Designing a nanobody against an MmcQ/YjbR family protein

The target was an MmcQ/YjbR family DNA-binding protein from Actinomycetes.

Target sequence: MIGYEDVREWVLALPGCREVFVGEWGRFTLRVGEKVLVLGHEGEHAVTVKASREEQAMLLERAPEVYSKAPYVGRFGWVLVDLAKADPDELREIVEDAWRGTAPKKLVREHDGTS

Starting nanobody, numbered sequentially along the chain: QVQLVESGGGLVQAGGSLRLSCAASGRTFSIDEMGWFRQAPGKEREIVGAIYWSSGYTYYADSVRGRVTISRDYAQNTVYLQMNSLKPEDTAVYYCAAEVLFGLASDGGLYLKNYWGQGTQVTVSS

Computed backbone of the complex, before any changes:
């Protein structure tokens, strides 16, 4: 079973990422620069992750018990993830894809060129 | 542009139960979470618990875990807080809240806006 701390570890290992505390709800964001990739609460079983509309559609179709469309921002591909049910490898790939689609292109090229 | 109306507060004896309700209206399609907060005299407002609106996943503060249950009527945009085994230290003004997420573009800009109810008093007598 994975939690927010696992997602945090994965994101912070990616170039340019950081964690920022947000709001009265006690939320943390995982960001590349100032752009948000993940919104979550420490110790809880859910996160909201940026994804493409195509990825969102596939996830919702394949595993609706794990993934749901985030309200409003879901029209831009954001996905609410039940961490208690999520496959760790799949979620890690989703998070890395979010970083790849959001980070400055130079940073992505440097990362891909050394991995 | 979300309005929240709480109901169900009042005076109850220690060990008793109350059920609070909160109806949301307006631009409710953007709601990401709804939840309950409380503020006791002389203390900062604290979260009691919340529900992710689309999935129904709930979470609770440690101080109330096991004594409260949050549920929702998704179709009526209403969230409930069932409180059991109430203690004098649960005395507070209870606020319904909604957190709305806004996306600015495909590049991941994310904004947050909170909407609050007016609060409903819960008083637990010893």
């Amino acid at each position: 079973m994975i939690g927010y701390e696992d997602v945090r570890e994965w994101v912070l290992a990616l170039p340019g990422c950081r964690e920022v505390f947000v709001g009265e709800w006690g939320r943390f964001t995982l960001r590349v620069g100032e752009k948000v990739l993940v919104l979550g609460h420490e110790g809880e079983h859910a996160v909201t992750v940026k994804a493409s509309r195509e990825e969102q559609a596939m996830l919702l179709e394949r595993a609706p018990e794990v993934y749901s469309k985030a309200p409003y921002v879901g029209r831009f591909g954001w996905v609410l993830v039940d961490l208690a049910k999520a496959d760790p490898d799949e979620l890690r790939e989703i998070v890395e894809d979010a970083w790849r689609g959001t980070a400055p292109k130079k940073l992505v090229r440097e990362h891909d060129g050394t991995s | 542009q979300v309005q929240l109306v709480e109901s169900g507060g009042g005076l109850v004896q220690a060990g008793g139960s109350l059920r609070l309700s909160c109806a949301a209206s307006g631009r409710t399609f953007s709601i990401d979470e709804m939840g309950w907060f409380r503020q006791a005299p002389g203390k900062e407002r604290e979260i009691v618990g919340a529900i992710y609106w689309s999935s129904g996943y709930t979470y609770y503060a440690d101080s109330v875990r096991g004594r409260v249950t949050i549920s929702r009527d998704y179709a009526q945009n209403t969230v409930y807080l069932q409180m059991n085994s109430l203690k004098p230290e649960d005395t507070a003004v209870y606020y319904c809240a909604a957190e709305v997420l806004f996306g600015l573009a495909s590049d991941g800009g994310l904004y947050l806006k909170n909407y609050w109810g007016q609060g409903t008093q819960v008083t637990v007598s010893s």

All structures and binding changes described here were computed predictions, not experimental observations.

Step 1. The nanobody received Y52L in CDR2 and D107N in CDR3. The starting design, which served as the template, had no reliable pose, so neither old residue had known contacts. The pair was predicted to impair binding, and the pose stayed uncertain.

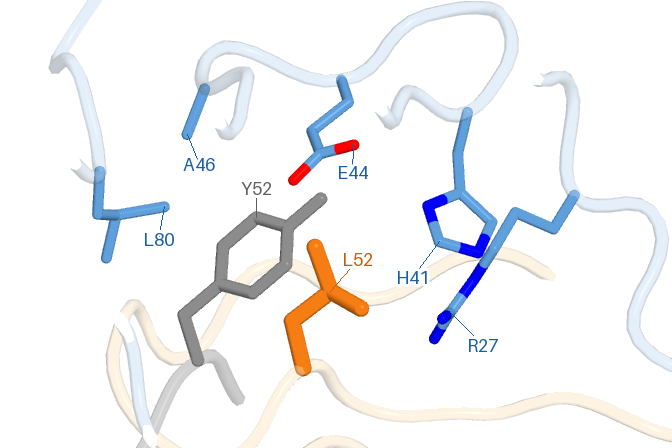
Y52L with target R27, H41 and E44, showing the old side chain in gray, the new one in orange and target residues in blue. Here and below, any dashes link polar atoms that lie close in one sampled model; the text counts only contacts that most of the models share.

Step 2. G35D in CDR1 accompanied G108L and L110N in CDR3, all at positions without established partners. These replacements were expected to hurt. Removing two glycines may have restricted the backbone, but no dependable structure supported that guess.

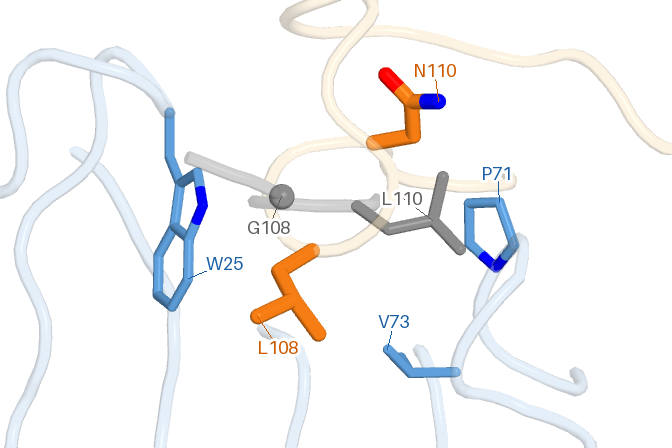
G108L and L110N, superimposed, with target W25, P71 and V73.

Step 3. E33F in CDR1 joined Y52W and S54T in CDR2, again with the old contacts unknown. The model predicted impaired binding. The added bulk produced no settled interface.

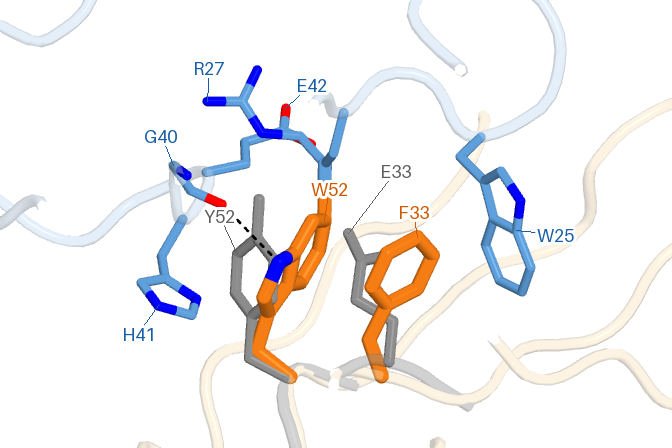
Y52W and E33F, superimposed, with target W25, R27 and H41.

Step 4. L101I and N114K changed two CDR3 residues that could not yet be placed against the target. Together they were expected to hurt, with no trustworthy contacts to say why.

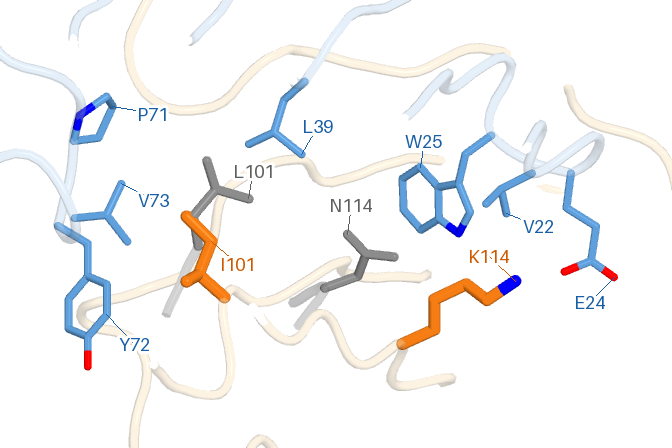
L101I and N114K with target W25, L39 and Y72.

Step 5. D32T in CDR1 and D107R in CDR3 removed two acidic side chains whose partners were unknown. This was predicted to impair binding. The pose remained unresolved, and the starting design was still the template.

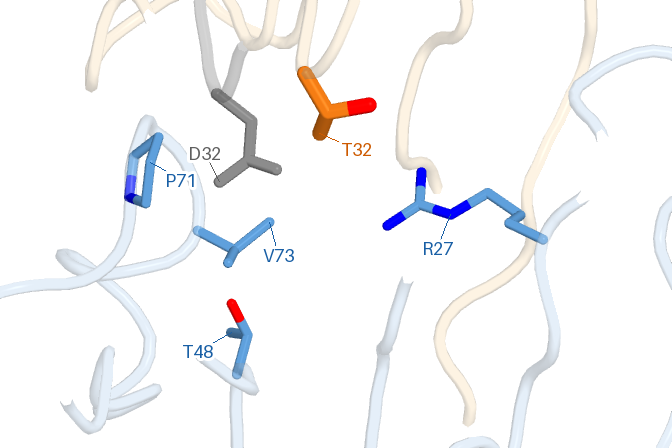
D32T with target R27, T48 and P71.

Step 6. G103I put a branched, nonpolar side chain on a CDR3 glycine with no assigned contacts. It was predicted to improve binding greatly and became the template. A credible pose appeared, with I103 resting against F76 in a target helix. Isoleucine probably supplied a hydrophobic anchor that glycine could not, and may also have stiffened the loop.

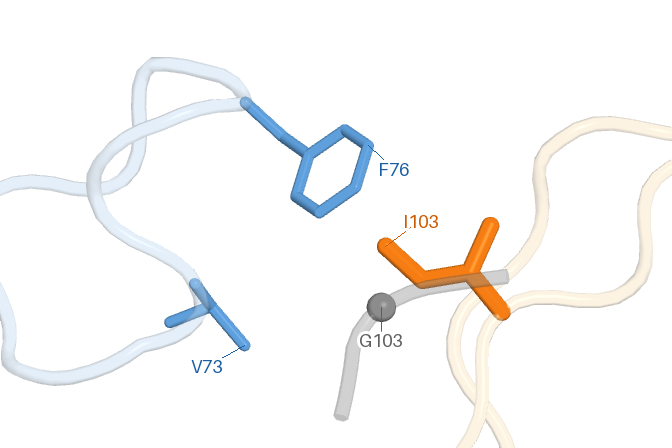
G103I with target V73 and F76.

Step 7. Y52R and Y57R in CDR2 came with E99L in CDR3. Y52 had lain against target H41 and E44, and Y57 had grazed G43 and E44. E99 had touched target W25 and formed a salt bridge with target R27. The set was expected to help and was carried forward. R52 made a salt bridge to target E44 and a hydrogen bond to H41, despite sitting near the positive target R27. R57 hydrogen-bonded to the target's G43 backbone, while L99 packed against its V22 and W25. Better matching of charged and nonpolar surfaces plausibly outweighed the lost polar contacts, though no single replacement could be credited.

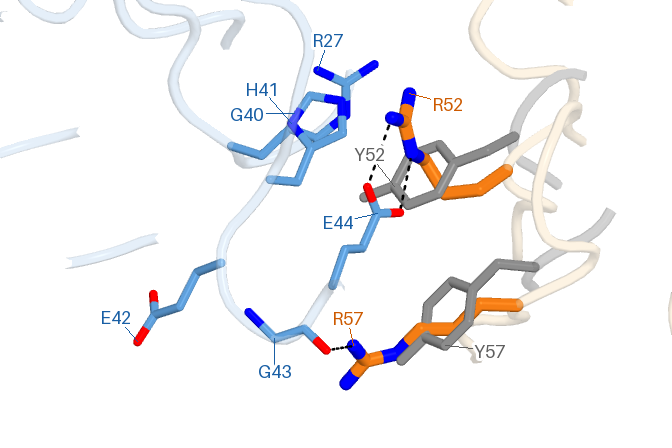
Y52R and Y57R with target R27, H41, G43 and E44.

Step 8. T28P and G35A in CDR1 were combined with I103L. T28 had brushed target Y72 and R75, G35 had brushed W25, and I103 had rested on F76. Binding was predicted to be severely impaired. L103 still met target F76 and A35 packed on W25, but binder A50 lost W25 and R57 lost G43. Small shape changes may have shifted the whole fit, with the responsible replacement unclear.

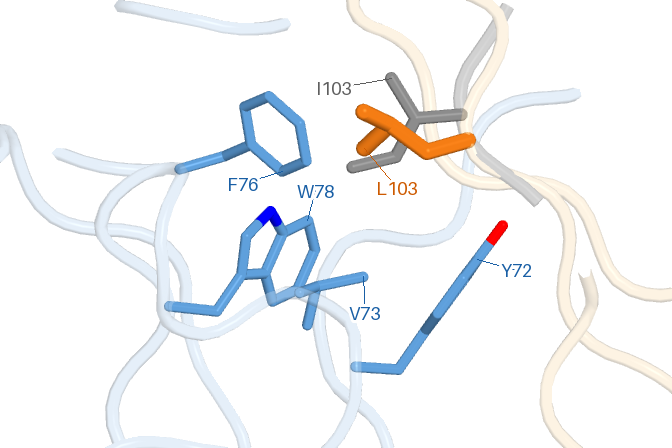
I103L with target Y72, V73, F76 and W78.

Step 9. D32Y replaced the CDR1 aspartate that had formed a salt bridge with target R27. Predicted binding was essentially unchanged, and the template was kept. Y32 packed on target L39 and H41 and hydrogen-bonded to H41, while binder R57 left G43. The salt bridge therefore seemed exchangeable for other contacts.

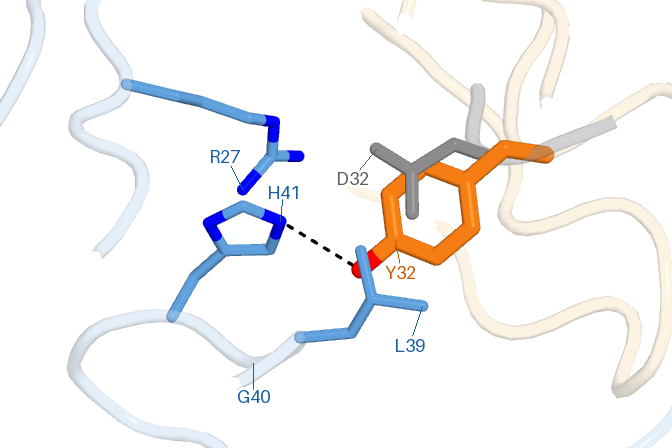
D32Y with target R27, L39 and H41.

Step 10. R52K, L99E and I103G altered the residues that had engaged target H41 and E44, V22 and W25, and F76, respectively. The combination was expected to hurt badly. No reliable pose survived. Losing the isoleucine anchor was a likely cause, given step 6, although the other two replacements could have contributed.

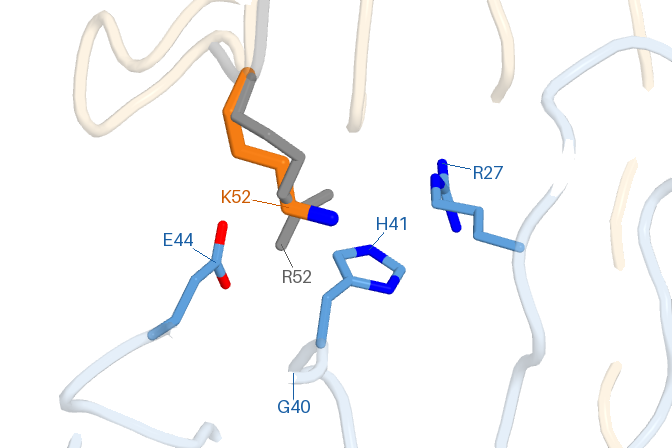
R52K, superimposed, with target R27, H41 and E44.

Step 11. T28I in CDR1 accompanied L101I and F102V in CDR3. T28 and F102 had both lightly touched target Y72, T28 also reaching R75, and L101 had packed on L39. The model predicted impaired binding. I28 and V102 had no lasting contacts, and I101 only skimmed target L39 and V73. These side chains, which branch close to the backbone, perhaps fitted the surface less well.

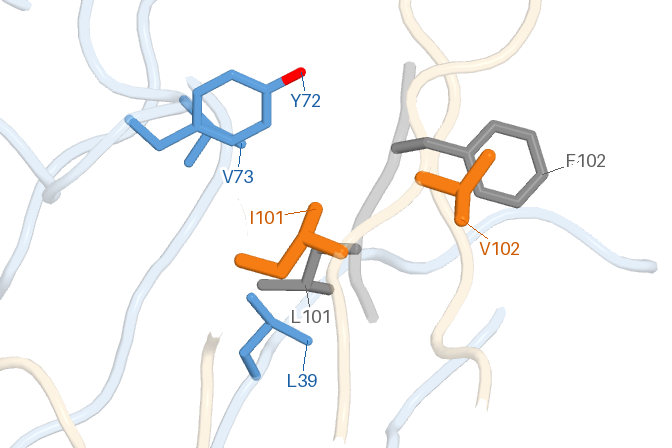
L101I and F102V with target L39, Y72 and V73.

Step 12. A98N, L99P and Y111F all fell in CDR3. A98 had grazed target W25, L99 had covered V22 and W25, and Y111 had leaned on E34 and K35. They were expected to hurt substantially, and the pose became uncertain. Proline, which constrains the backbone and lacks an amide hydrogen, may have distorted the base of the loop, but it was not tested alone.

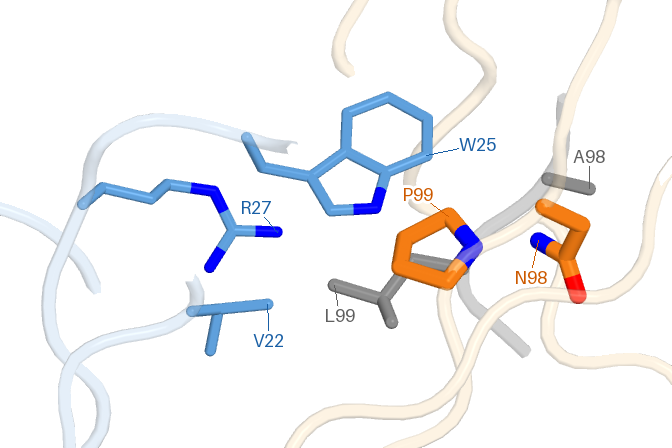
L99P and A98N, superimposed, with target V22, W25 and R27.

Step 13. S30A and E33Q changed CDR1, where S30 had touched target Y72, and E33 had packed on W25 and paired with target R27. The pair was predicted to improve binding and gave the next template. A30 stayed on Y72. Q33 gave up the salt bridge but kept the packing and hydrogen-bonded to the target's W25 backbone and H41. An amide can donate as well as accept hydrogen bonds, which may have suited this spot. Binder Y59 also gained contacts with target H41 and E44.

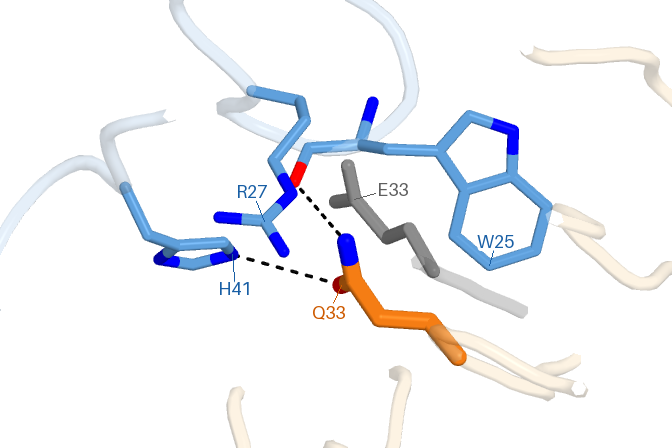
E33Q with target W25, R27 and H41.

Step 14. L104D, K113P and N114E modified CDR3. Only N114 had made a steady contact, a hydrogen bond to target W25. The replacements were expected to help and entered the template. E114 kept that bond, while D104 and P113 stayed clear of the target. Elsewhere, binder R27 gained a hydrogen bond to target Y72 and framework I47 gained one to E24, as some packing was lost. The replaced residues' contacts did not explain the gain, and a change in loop shape was one possibility.

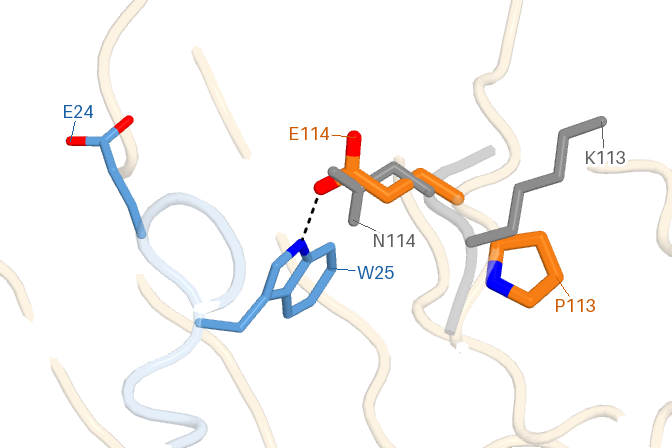
N114E and K113P with target E24 and W25.

Step 15. R52K was combined with A98E and L101H. R52 had packed on target H41 and paired with E44, A98 had brushed W25, and L101 had rested on Y72 and V73. A large impairment of binding was predicted, with no dependable pose. Polar side chains at 98 and 101 may have suited their largely nonpolar surroundings poorly. Lysine at 52 again came with other changes, so its own effect stayed unknown.

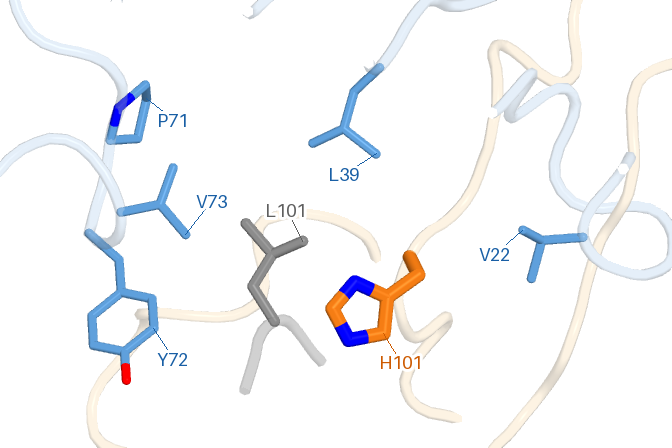
L101H, superimposed, with target L39, Y72 and V73.

Step 16. D32E, R57Y and L101A were made together. D32 had paired with target R27, R57 had engaged G43 and E44, and L101 had covered Y72 and V73. The trio was expected to hurt considerably. Y57 preserved the arginine's contacts, but E32 lost the salt bridge and merely grazed target L39, and A101 no longer reached V73. Unlike the tyrosine in step 9, glutamate offered little in exchange, and that loss and the thinner packing were the likelier causes.

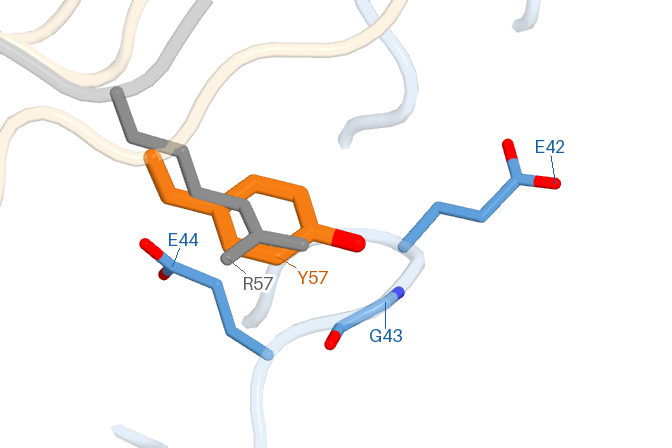
R57Y with target E42, G43 and E44.

Step 17. F29D and M34V in CDR1 joined R57Y. F29 had packed on target Y72, M34 had skimmed W25, and R57 had hydrogen-bonded to the G43 backbone and touched E44. These were predicted to impair binding sharply, leaving no credible pose. Swapping an aromatic ring for a charge beside target Y72 was a plausible cause, though not an isolated one.

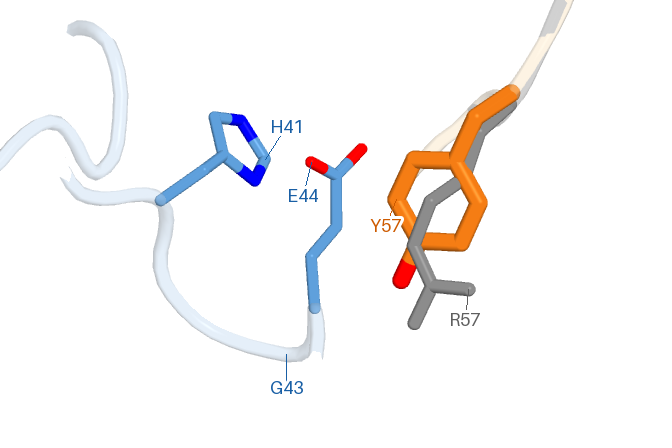
R57Y with target H41, G43 and E44.

The best design was the template from step 14, predicted to bind far better than the start and modelled with a confident interface. It carried S30A, E33Q, Y52R, Y57R, E99L, G103I, L104D, K113P and N114E.

Final nanobody: QVQLVESGGGLVQAGGSLRLSCAASGRTFAIDQMGWFRQAPGKEREIVGAIRWSSGRTYYADSVRGRVTISRDYAQNTVYLQMNSLKPEDTAVYYCAALVLFIDASDGGLYLPEYWGQGTQVTVSS

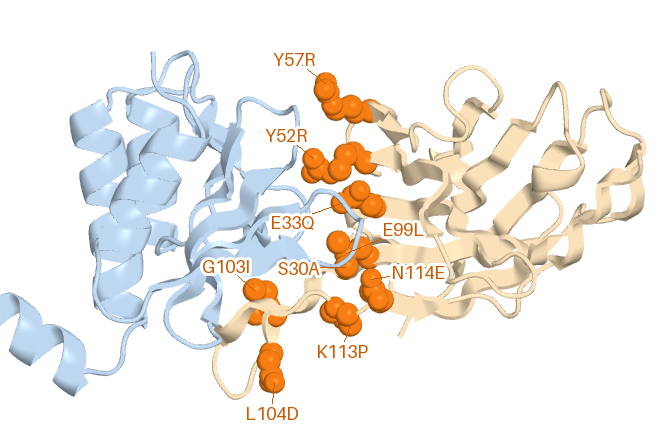
The whole final complex, with the target pale blue, the nanobody pale orange and side chains that differ from the start as orange spheres.

The predictions favored a binder that covered two hydrophobic areas of the target. At target Y72, V73 and F76, the clearest preference was isoleucine at binder 103, the only improvement traced to a single replacement. F29 and L101 packed alongside it, and binder L110 and L112 extended the cover to target L39. At the second area, target W25 was surrounded by binder F37, A50, A97 and L99, with hydrogen bonds from Q33 and E114.

Along the polar edge, the favored designs had arginines at binder 52 and 57, facing target E44 and the G43 backbone. Salt bridges to target R27 appeared negotiable, since binder 32 tolerated tyrosine and the acids at 33 and 99 were lost in steps predicted to help.

The predictions argued against glycine at binder 103. More tentatively, because these changes came in groups, they disfavored leucine there, replacing L101, proline at 99, lysine at 52, and polar side chains at 29 or 98.